Client: The target is a bacterial cytoplasmic protein: MAEPTNGEIRMDAANLYREESYTDLKAGTLRKLVPVKPDGTDDPARAPVFSVATQVMTPAGILPLSGEVAGAKTLEEAVAGFSAAIKQALADLREEMEAVQRERASQIVVPGRNTPPPPPDLLMR

The starting nanobody, numbered sequentially, is: QLQLVESGGGLVQAGGSMRLSCAASRNIDHMGIGWHRQAPGKQRELVAKIQRSLSSYADSVKGRFTISRDNTKNTVYLQMNSLKVEDTAVYYCAAYSSLVNIEYWGQGTQVTVSS

This is the structural model for those sequences.
């Protein structure tokens, strides 16, 4: 996820969030991302963002599943939206798994696979 | 089967502006989308990233570049303002699906900033 710049991974002090986690010990976890200023104090000019996380059993094993609770501005709203966010994430997962299975069955190499095309290079080979 | 196609590159004078587009062949709302660039002789670097409502930028482009998305068009944009010669590179759009742990890459578009 993080990509080094000049061989170094740096934290972006201007884009900091405090993460808060909430769980009912059954359905999963809600995460609240609270924007903070570089000194760690709250940044009230920006709204918090809520996401949901759970685990699902797939043919490949247990897979983490997450999504954003769209439009939620309070924890109460995020709790109310948890089921819908998980349902959407499950639908997205099914679509992705079907697309991958269809590609493997066709055995067609997809352009732009997991690596970018190589840049032009004077040192052939 | 996700195809990503970049467009909008070309030649621009330093101080100018340019907008790149990345059109996806299907819905990408749940994916993380990034713009990367590779200048001649340099390593590829992440320039900007957007995941749902959250975005981040490399230090070298903060305040000058803005990533945005239009989910109704399955398109992600990179607005580049106050361009510098060092912004000259091939710019690649990438999409990451953590649901299946797959990265998808476009073919790239050349951006050349002349002094």
């Amino acid at each position: 996820m993080a990509e080094p710049t000049n061989g170094e991974i740096r934290m972006d002090a201007a884009n900091l969030y405090r993460e808060e986690s909430y769980t009912d010990l059954k359905a999963g976890t809600l995460r609240k991302l609270v924007p903070v200023k570089p000194d760690g104090t709250d940044d009230p000019a920006r709204a918090p963002v809520f996401s949901v996380a759970t685990q699902v059993m797939t043919p490949a094993g247990i897979l983490p599943l997450s999504g954003e609770v769209a439009g939620a501005k309070t924890l109460e709203e995020a709790v109310a939206g948890f089921s819908a966010a998980i349902k959407q994430a499950l639908a997205d997962l099914r679509e992705e798994m079907e697309a991958v299975q269809r590609e493997r069955a066709s055995q067609i190499v997809v352009p732009g696979r997991n690596t970018p095309p190589p840049p032009p290079d004077l040192l052939m080979r | 089967q996700l195809q990503l196609v970049e467009s909008g590159g070309g030649l621009v004078q330093a101080g100018g502006s340019m907008r790149l587009s990345c059109a996806a062949s299907r819905n990408i709302d749940h994916m993380g989308i990034g713009w990367h660039r590779q200048a001649p002789g340099k390593q590829r670097e992440l320039v900007a990233k957007i995941q749902r409502s959250l975005s981040s930028y490399a230090d070298s482009v903060k305040g000058r570049f803005t990533i945005s998305r239009d989910n109704t068009k399955n398109t992600v944009y990179l607005q580049m303002n106050s361009l510098k010669v060092e912004d000259t590179a091939v710019y690649y759009c990438a999409a990451y699906s953590s649901l299946v742990n797959i990265e998808y890459w476009g073919q790239g578009t050349q951006v050349t900033v002349s002094s």

Consultant: Every structure and outcome here is a computed prediction, not a measurement.

Client: Binder R26 forms a salt bridge with target E96, L54 rests against target Y17, L33 and V49, and S55's backbone hydrogen-bonds to target N15. By your best estimate, does R26Q+L54G+S55G strengthen, weaken or preserve binding?

Consultant: Weakens it greatly, by this estimate. No reliable pose emerges, plausibly because a charge pair and a hydrophobic anchor vanish while the glycines loosen CDR2.

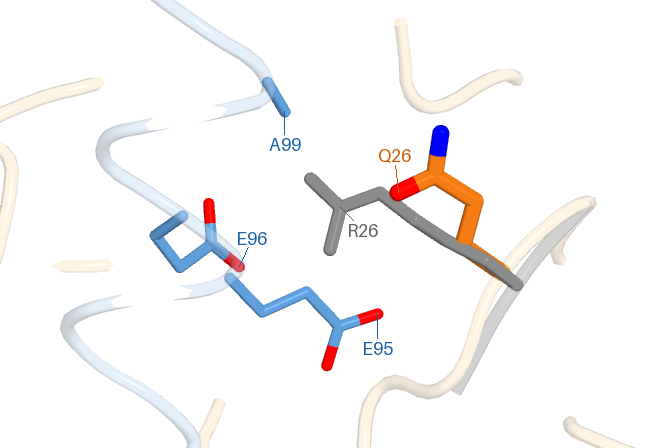
R26Q overlaid on the reference pose near target E95, E96 and A99, with the old side chain gray, the new orange and the target blue. Each close-up shows one of several predicted models, with close polar atoms joined by dashes; the discussion ignores those that don't recur across predictions.

Client: Back on the starting reference, binder V100 touches target E96 and V100. Which way does affinity move with L54F+V100G?

Consultant: Sharply downward, as predicted, with no dependable pose. Phenylalanine may crowd leucine's patch, while glycine gives up valine's packing.

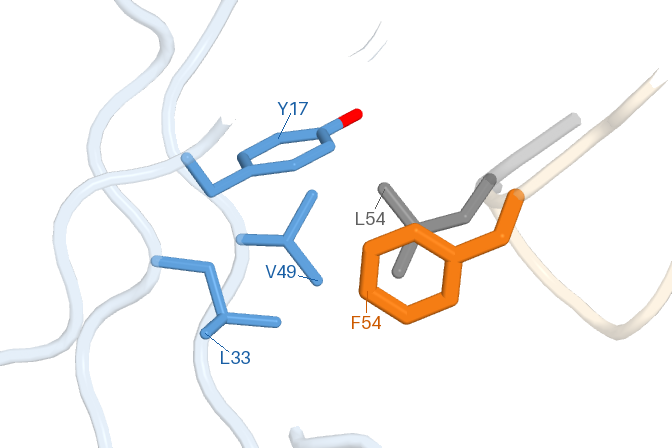
L54F beside target Y17, L33 and V49.

Client: Binder K49 only grazes target M1. Does K49L+V100S make a better binder?

Consultant: No, a much worse one is predicted, its placement uncertain. Both designs removing binder V100 suffer, suggesting its nonpolar bulk matters, though neither isolates it.

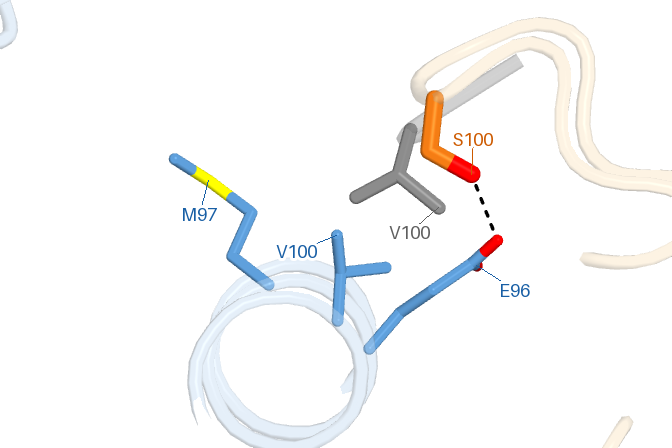
Binder V100S beside target E96, M97 and V100.

Client: Binder S53 hydrogen-bonds to target E68 through backbone and side chain. Is S53Y+S55N going to bind worse?

Consultant: Yes, far worse in the prediction, which finds no convincing pose. Tyrosine is probably too large to reproduce serine's close bonding.

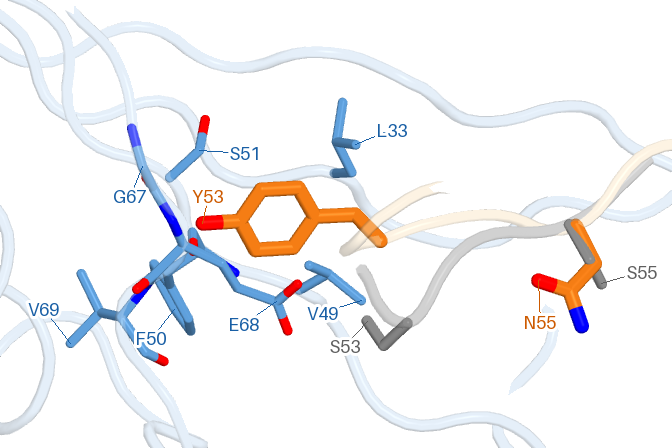
S53Y+S55N overlaid on the reference pose near target L33, V49 and E68.

Client: Binder L99 lies against target D92 and L93, and I102 brushes target V100 and N114. In what direction, if any, would L99Y+I102Q move binding?

Consultant: Strongly upward, as modelled, making this the reference. Y99 keeps leucine's contacts, adds target L65 and hydrogen-bonds to target S66's backbone, while Q102 skims target R104. The pose shifts: binder S97 bonds to target E96, and binder L46 and Y92 lose contacts. Tyrosine's ring and hydroxyl seem well suited here, but either substitution could contribute.

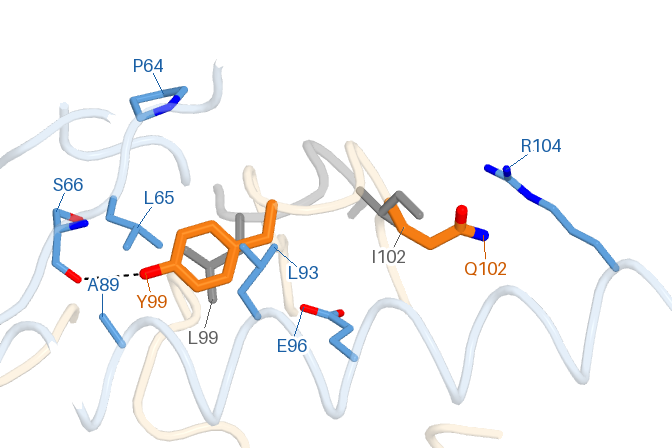
L99Y+I102Q with target L65, S66, L93 and R104.

Client: Unlike Y99, binder A95 and Y96 have no steady contacts in this reference. Does A95D+Y96F+Y99I enhance binding?

Consultant: No, it greatly reduces predicted binding, leaving the pose unresolved. Isoleucine lacks tyrosine's hydroxyl, and aspartate may disturb the base of CDR3.

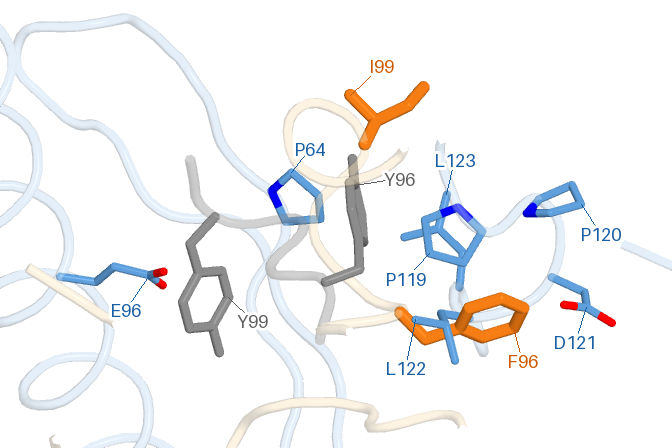
Y96F+Y99I overlaid on the reference pose near target P64, E96 and L122.

Client: Binder Y104 hydrogen-bonds to target E96. Would you estimate that S55T+Y96R+Y104F strengthens, weakens or preserves binding?

Consultant: Weakens, by this estimate. T55 keeps the backbone bond, R96 grazes target M1, and F104 meets target R113. The shifted pose gains packing through binder H30 and Q38, but Y99 leaves target D92. Binder positions 97 and 104 both stop bonding to target E96, a likely cost.

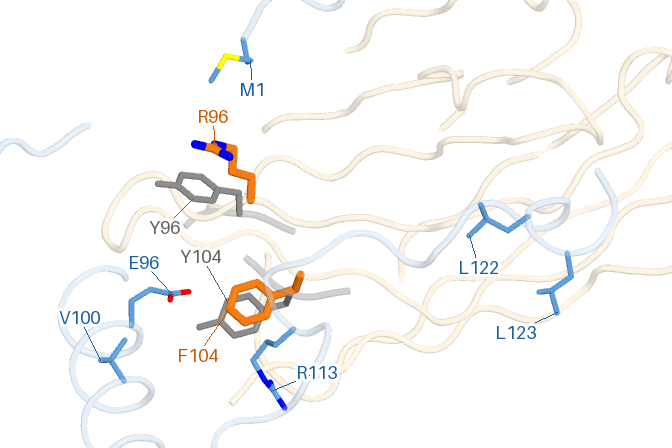
Y96R+Y104F with target M1, E96 and R113.

Client: Binder R52 leans on target E68, S53's partner. Which way does affinity move with R52Q+S53E+Y104K?

Consultant: Steeply downward, by prediction, without a trustworthy pose. Removing a positive charge and adding a negative one beside target E68 probably creates repulsion.

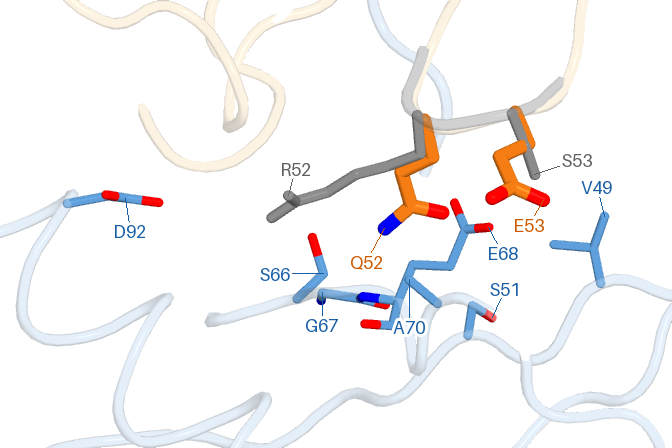
R52Q+S53E overlaid on the reference pose near target G67 and E68.

Client: Binder S55 bonds to target N15, and Q102 hardly reaches target R104. Does S55T+Q102I make a better binder?

Consultant: No, a worse one, as computed. T55 keeps that bond, I102 contacts target V100, and binder L46 regains target E3. These contacts don't explain the decline.

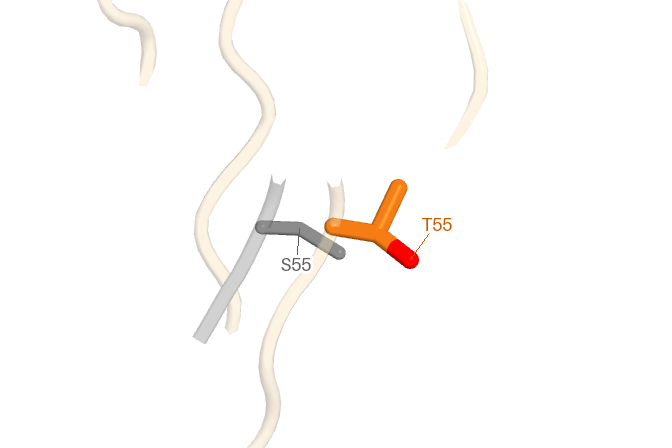
S55T, with no target residue close enough to draw.

Client: Binder R52, S55 and S97 engage target E68, N15 and E96, respectively. Is R52E+S55N+S97R going to bind worse?

Consultant: Yes, much worse binding is expected, and no clear pose forms. Glutamate may repel target E68, and arginine may not fit serine's space.

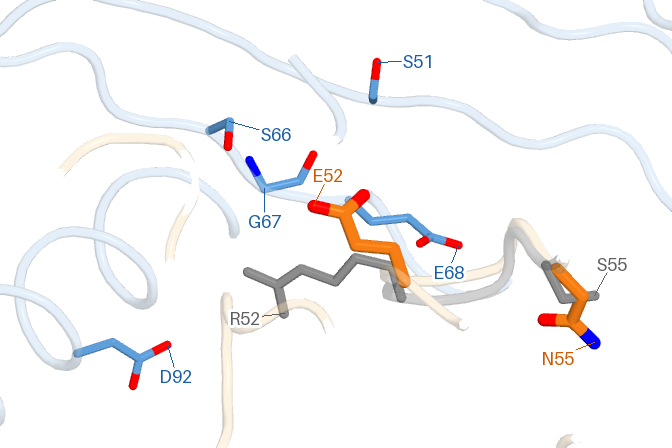
R52E+S55N overlaid on the reference pose near target S66, G67 and E68.

Client: Binder D29 has no stable target contact. In what direction, if any, would D29G+S55T move binding?

Consultant: Upward, in the prediction, so this becomes the reference. G29 also lacks a partner and T55 retains the bond to target N15, so contacts offer no explanation. Glycine might relax CDR1 or remove a charge unwelcome near an acidic surface.

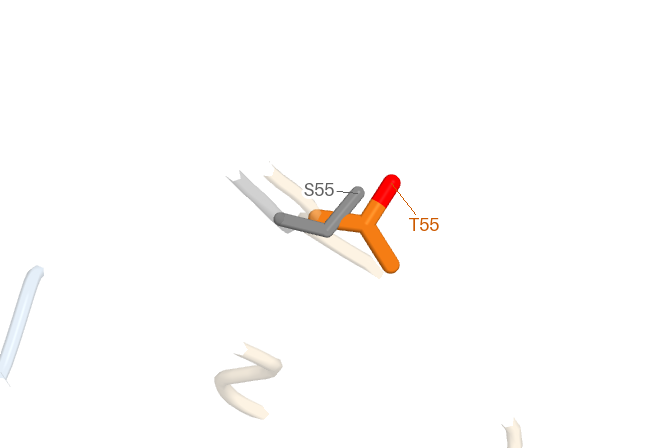
S55T, with no target residue within drawing range.

Client: Binder N27 hydrogen-bonds to target D92 and E95, binder V100 still meets target E96 and V100, and Q102 is now free. Does N27L+V100Y+Q102L enhance binding?

Consultant: No, modelled binding falls steeply. L27 merely brushes target E95, Y100 adds target M97, and L102 stays free. The pose shifts, breaking binder R26's salt bridge and Y99's hydrogen bond. Extra packing apparently cannot repay the lost polar contacts.

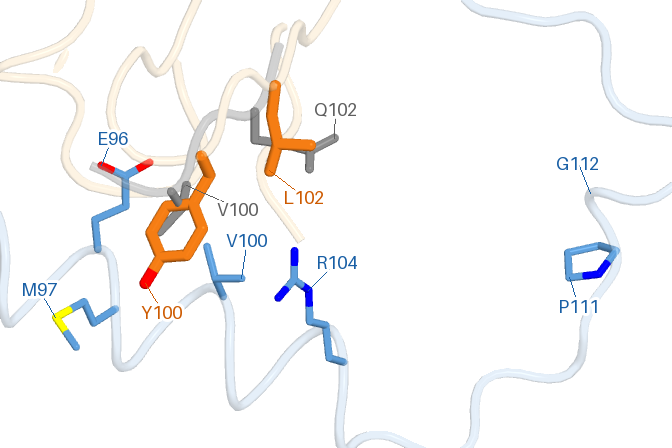
Binder V100Y+Q102L near target E96, M97 and V100.

Client: Binder N27, S53 and Y99 all hydrogen-bond to the target. What is your estimate for N27H+S53Y+Y99I: stronger, weaker or preserved binding?

Consultant: Far weaker, by this estimate, with no settled pose. Disrupting bonds in all three loops is a plausible cause.

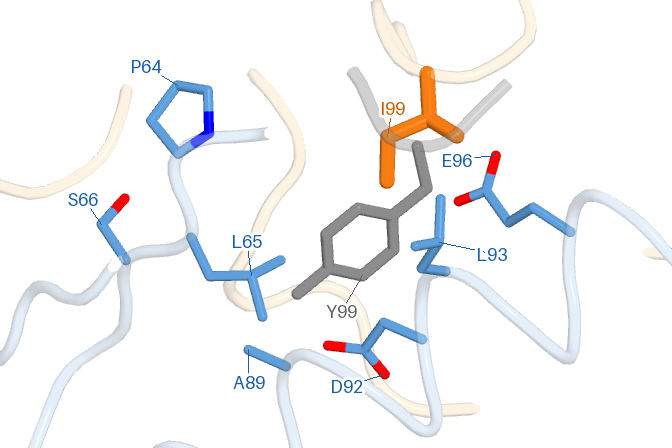
Y99I among target L65, S66, D92 and L93.

Client: Binder G32 lacks steady contacts, Q51 sits against target D121 and L122, and R52 against target E68. Which way does affinity move with G32E+Q51K+R52G?

Consultant: Upward, as computed, giving a new reference. The pose shifts, E32 has no steady partner, and K51 and G52 only graze target E68. Arginine is dispensable here, perhaps because lysine replaces its charge, but the contacts don't explain the gain.

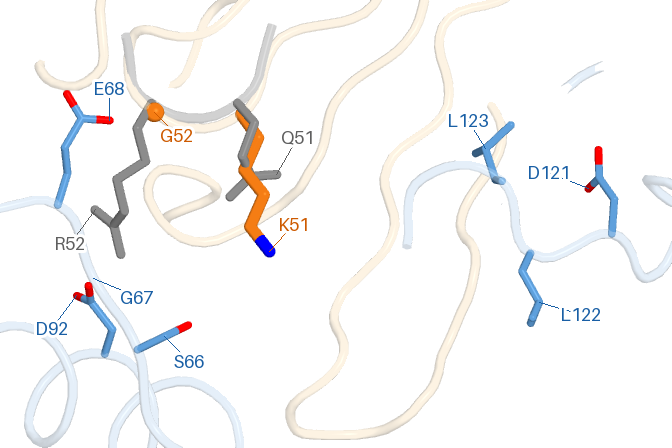
Q51K+R52G with target E68, D121 and L122.

Client: Binder M31 lightly touches target E96. Does M31N+E32L make a better binder?

Consultant: No, a worse one is predicted. N31 keeps that light touch and L32 gains target M124, so the cost may lie in CDR1's shape.

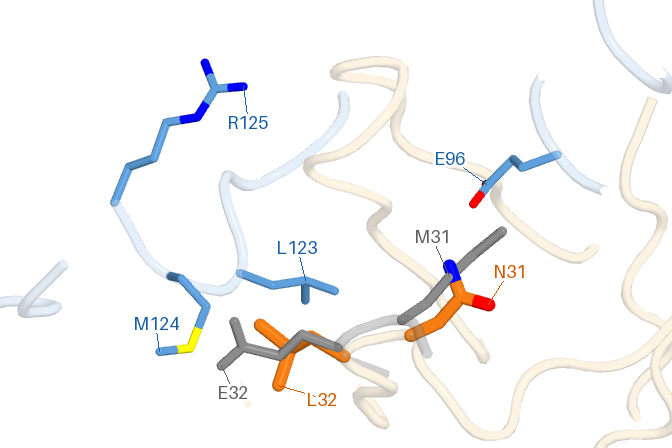
M31N+E32L near target E96 and M124.

Client: Binder N101 has no lasting contact, and M31 only that light one. Is M31F+N101G going to bind worse?

Consultant: Yes, worse, as modelled. F31 presses on target E96 and G101 stays free, but binder Q1 and L2 lose backbone bonds to target E103, and N27 its bond to target D92. The ring may displace neighbors, or glycine may loosen CDR3.

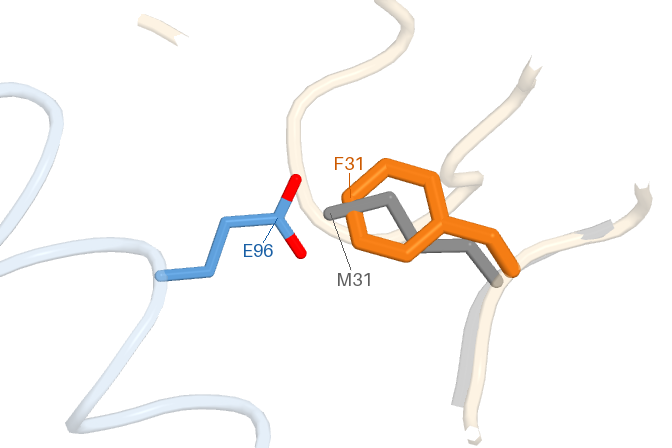
M31F beside target E96.

Client: Which design ranks best overall?

Consultant: The one carrying D29G+G32E+Q51K+R52G+S55T+L99Y+I102Q, predicted to bind far better than the start: QLQLVESGGGLVQAGGSMRLSCAASRNIGHMEIGWHRQAPGKQRELVAKIKGSLTSYADSVKGRFTISRDNTKNTVYLQMNSLKVEDTAVYYCAAYSSYVNQEYWGQGTQVTVSS

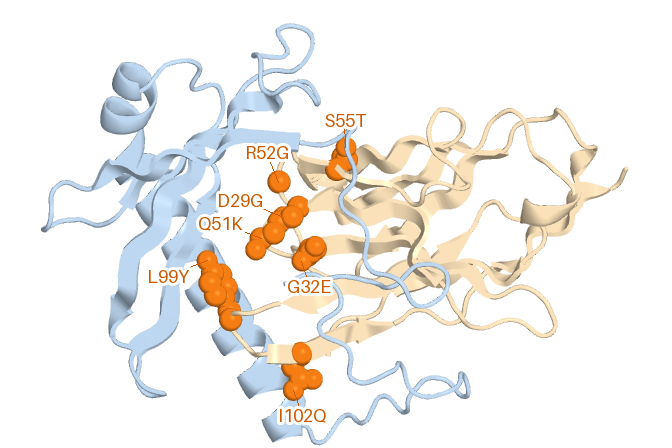
The final complex, with the target pale blue, the binder pale orange and substituted side chains as orange spheres.

Client: What does this target want from a binder?

Consultant: The predictions favor hydrogen-bond donors and positive charge along the target's acidic helix: binder R26, N27, H30 and S97, facing target D92, E96 and E103. They favor tyrosine at binder 99, bridging that helix and the strand at target L65 and S66, beside a compact valine at binder 100. In CDR2, they favor small, polar S53 against target E68, and L54 on the hydrophobic patch of target Y17, L33 and V49.

They disfavor acids at binder 52 or 53, bulk at 53, and trading hydrogen bonds for packing. Since every design combines substitutions, these individual preferences remain inferences.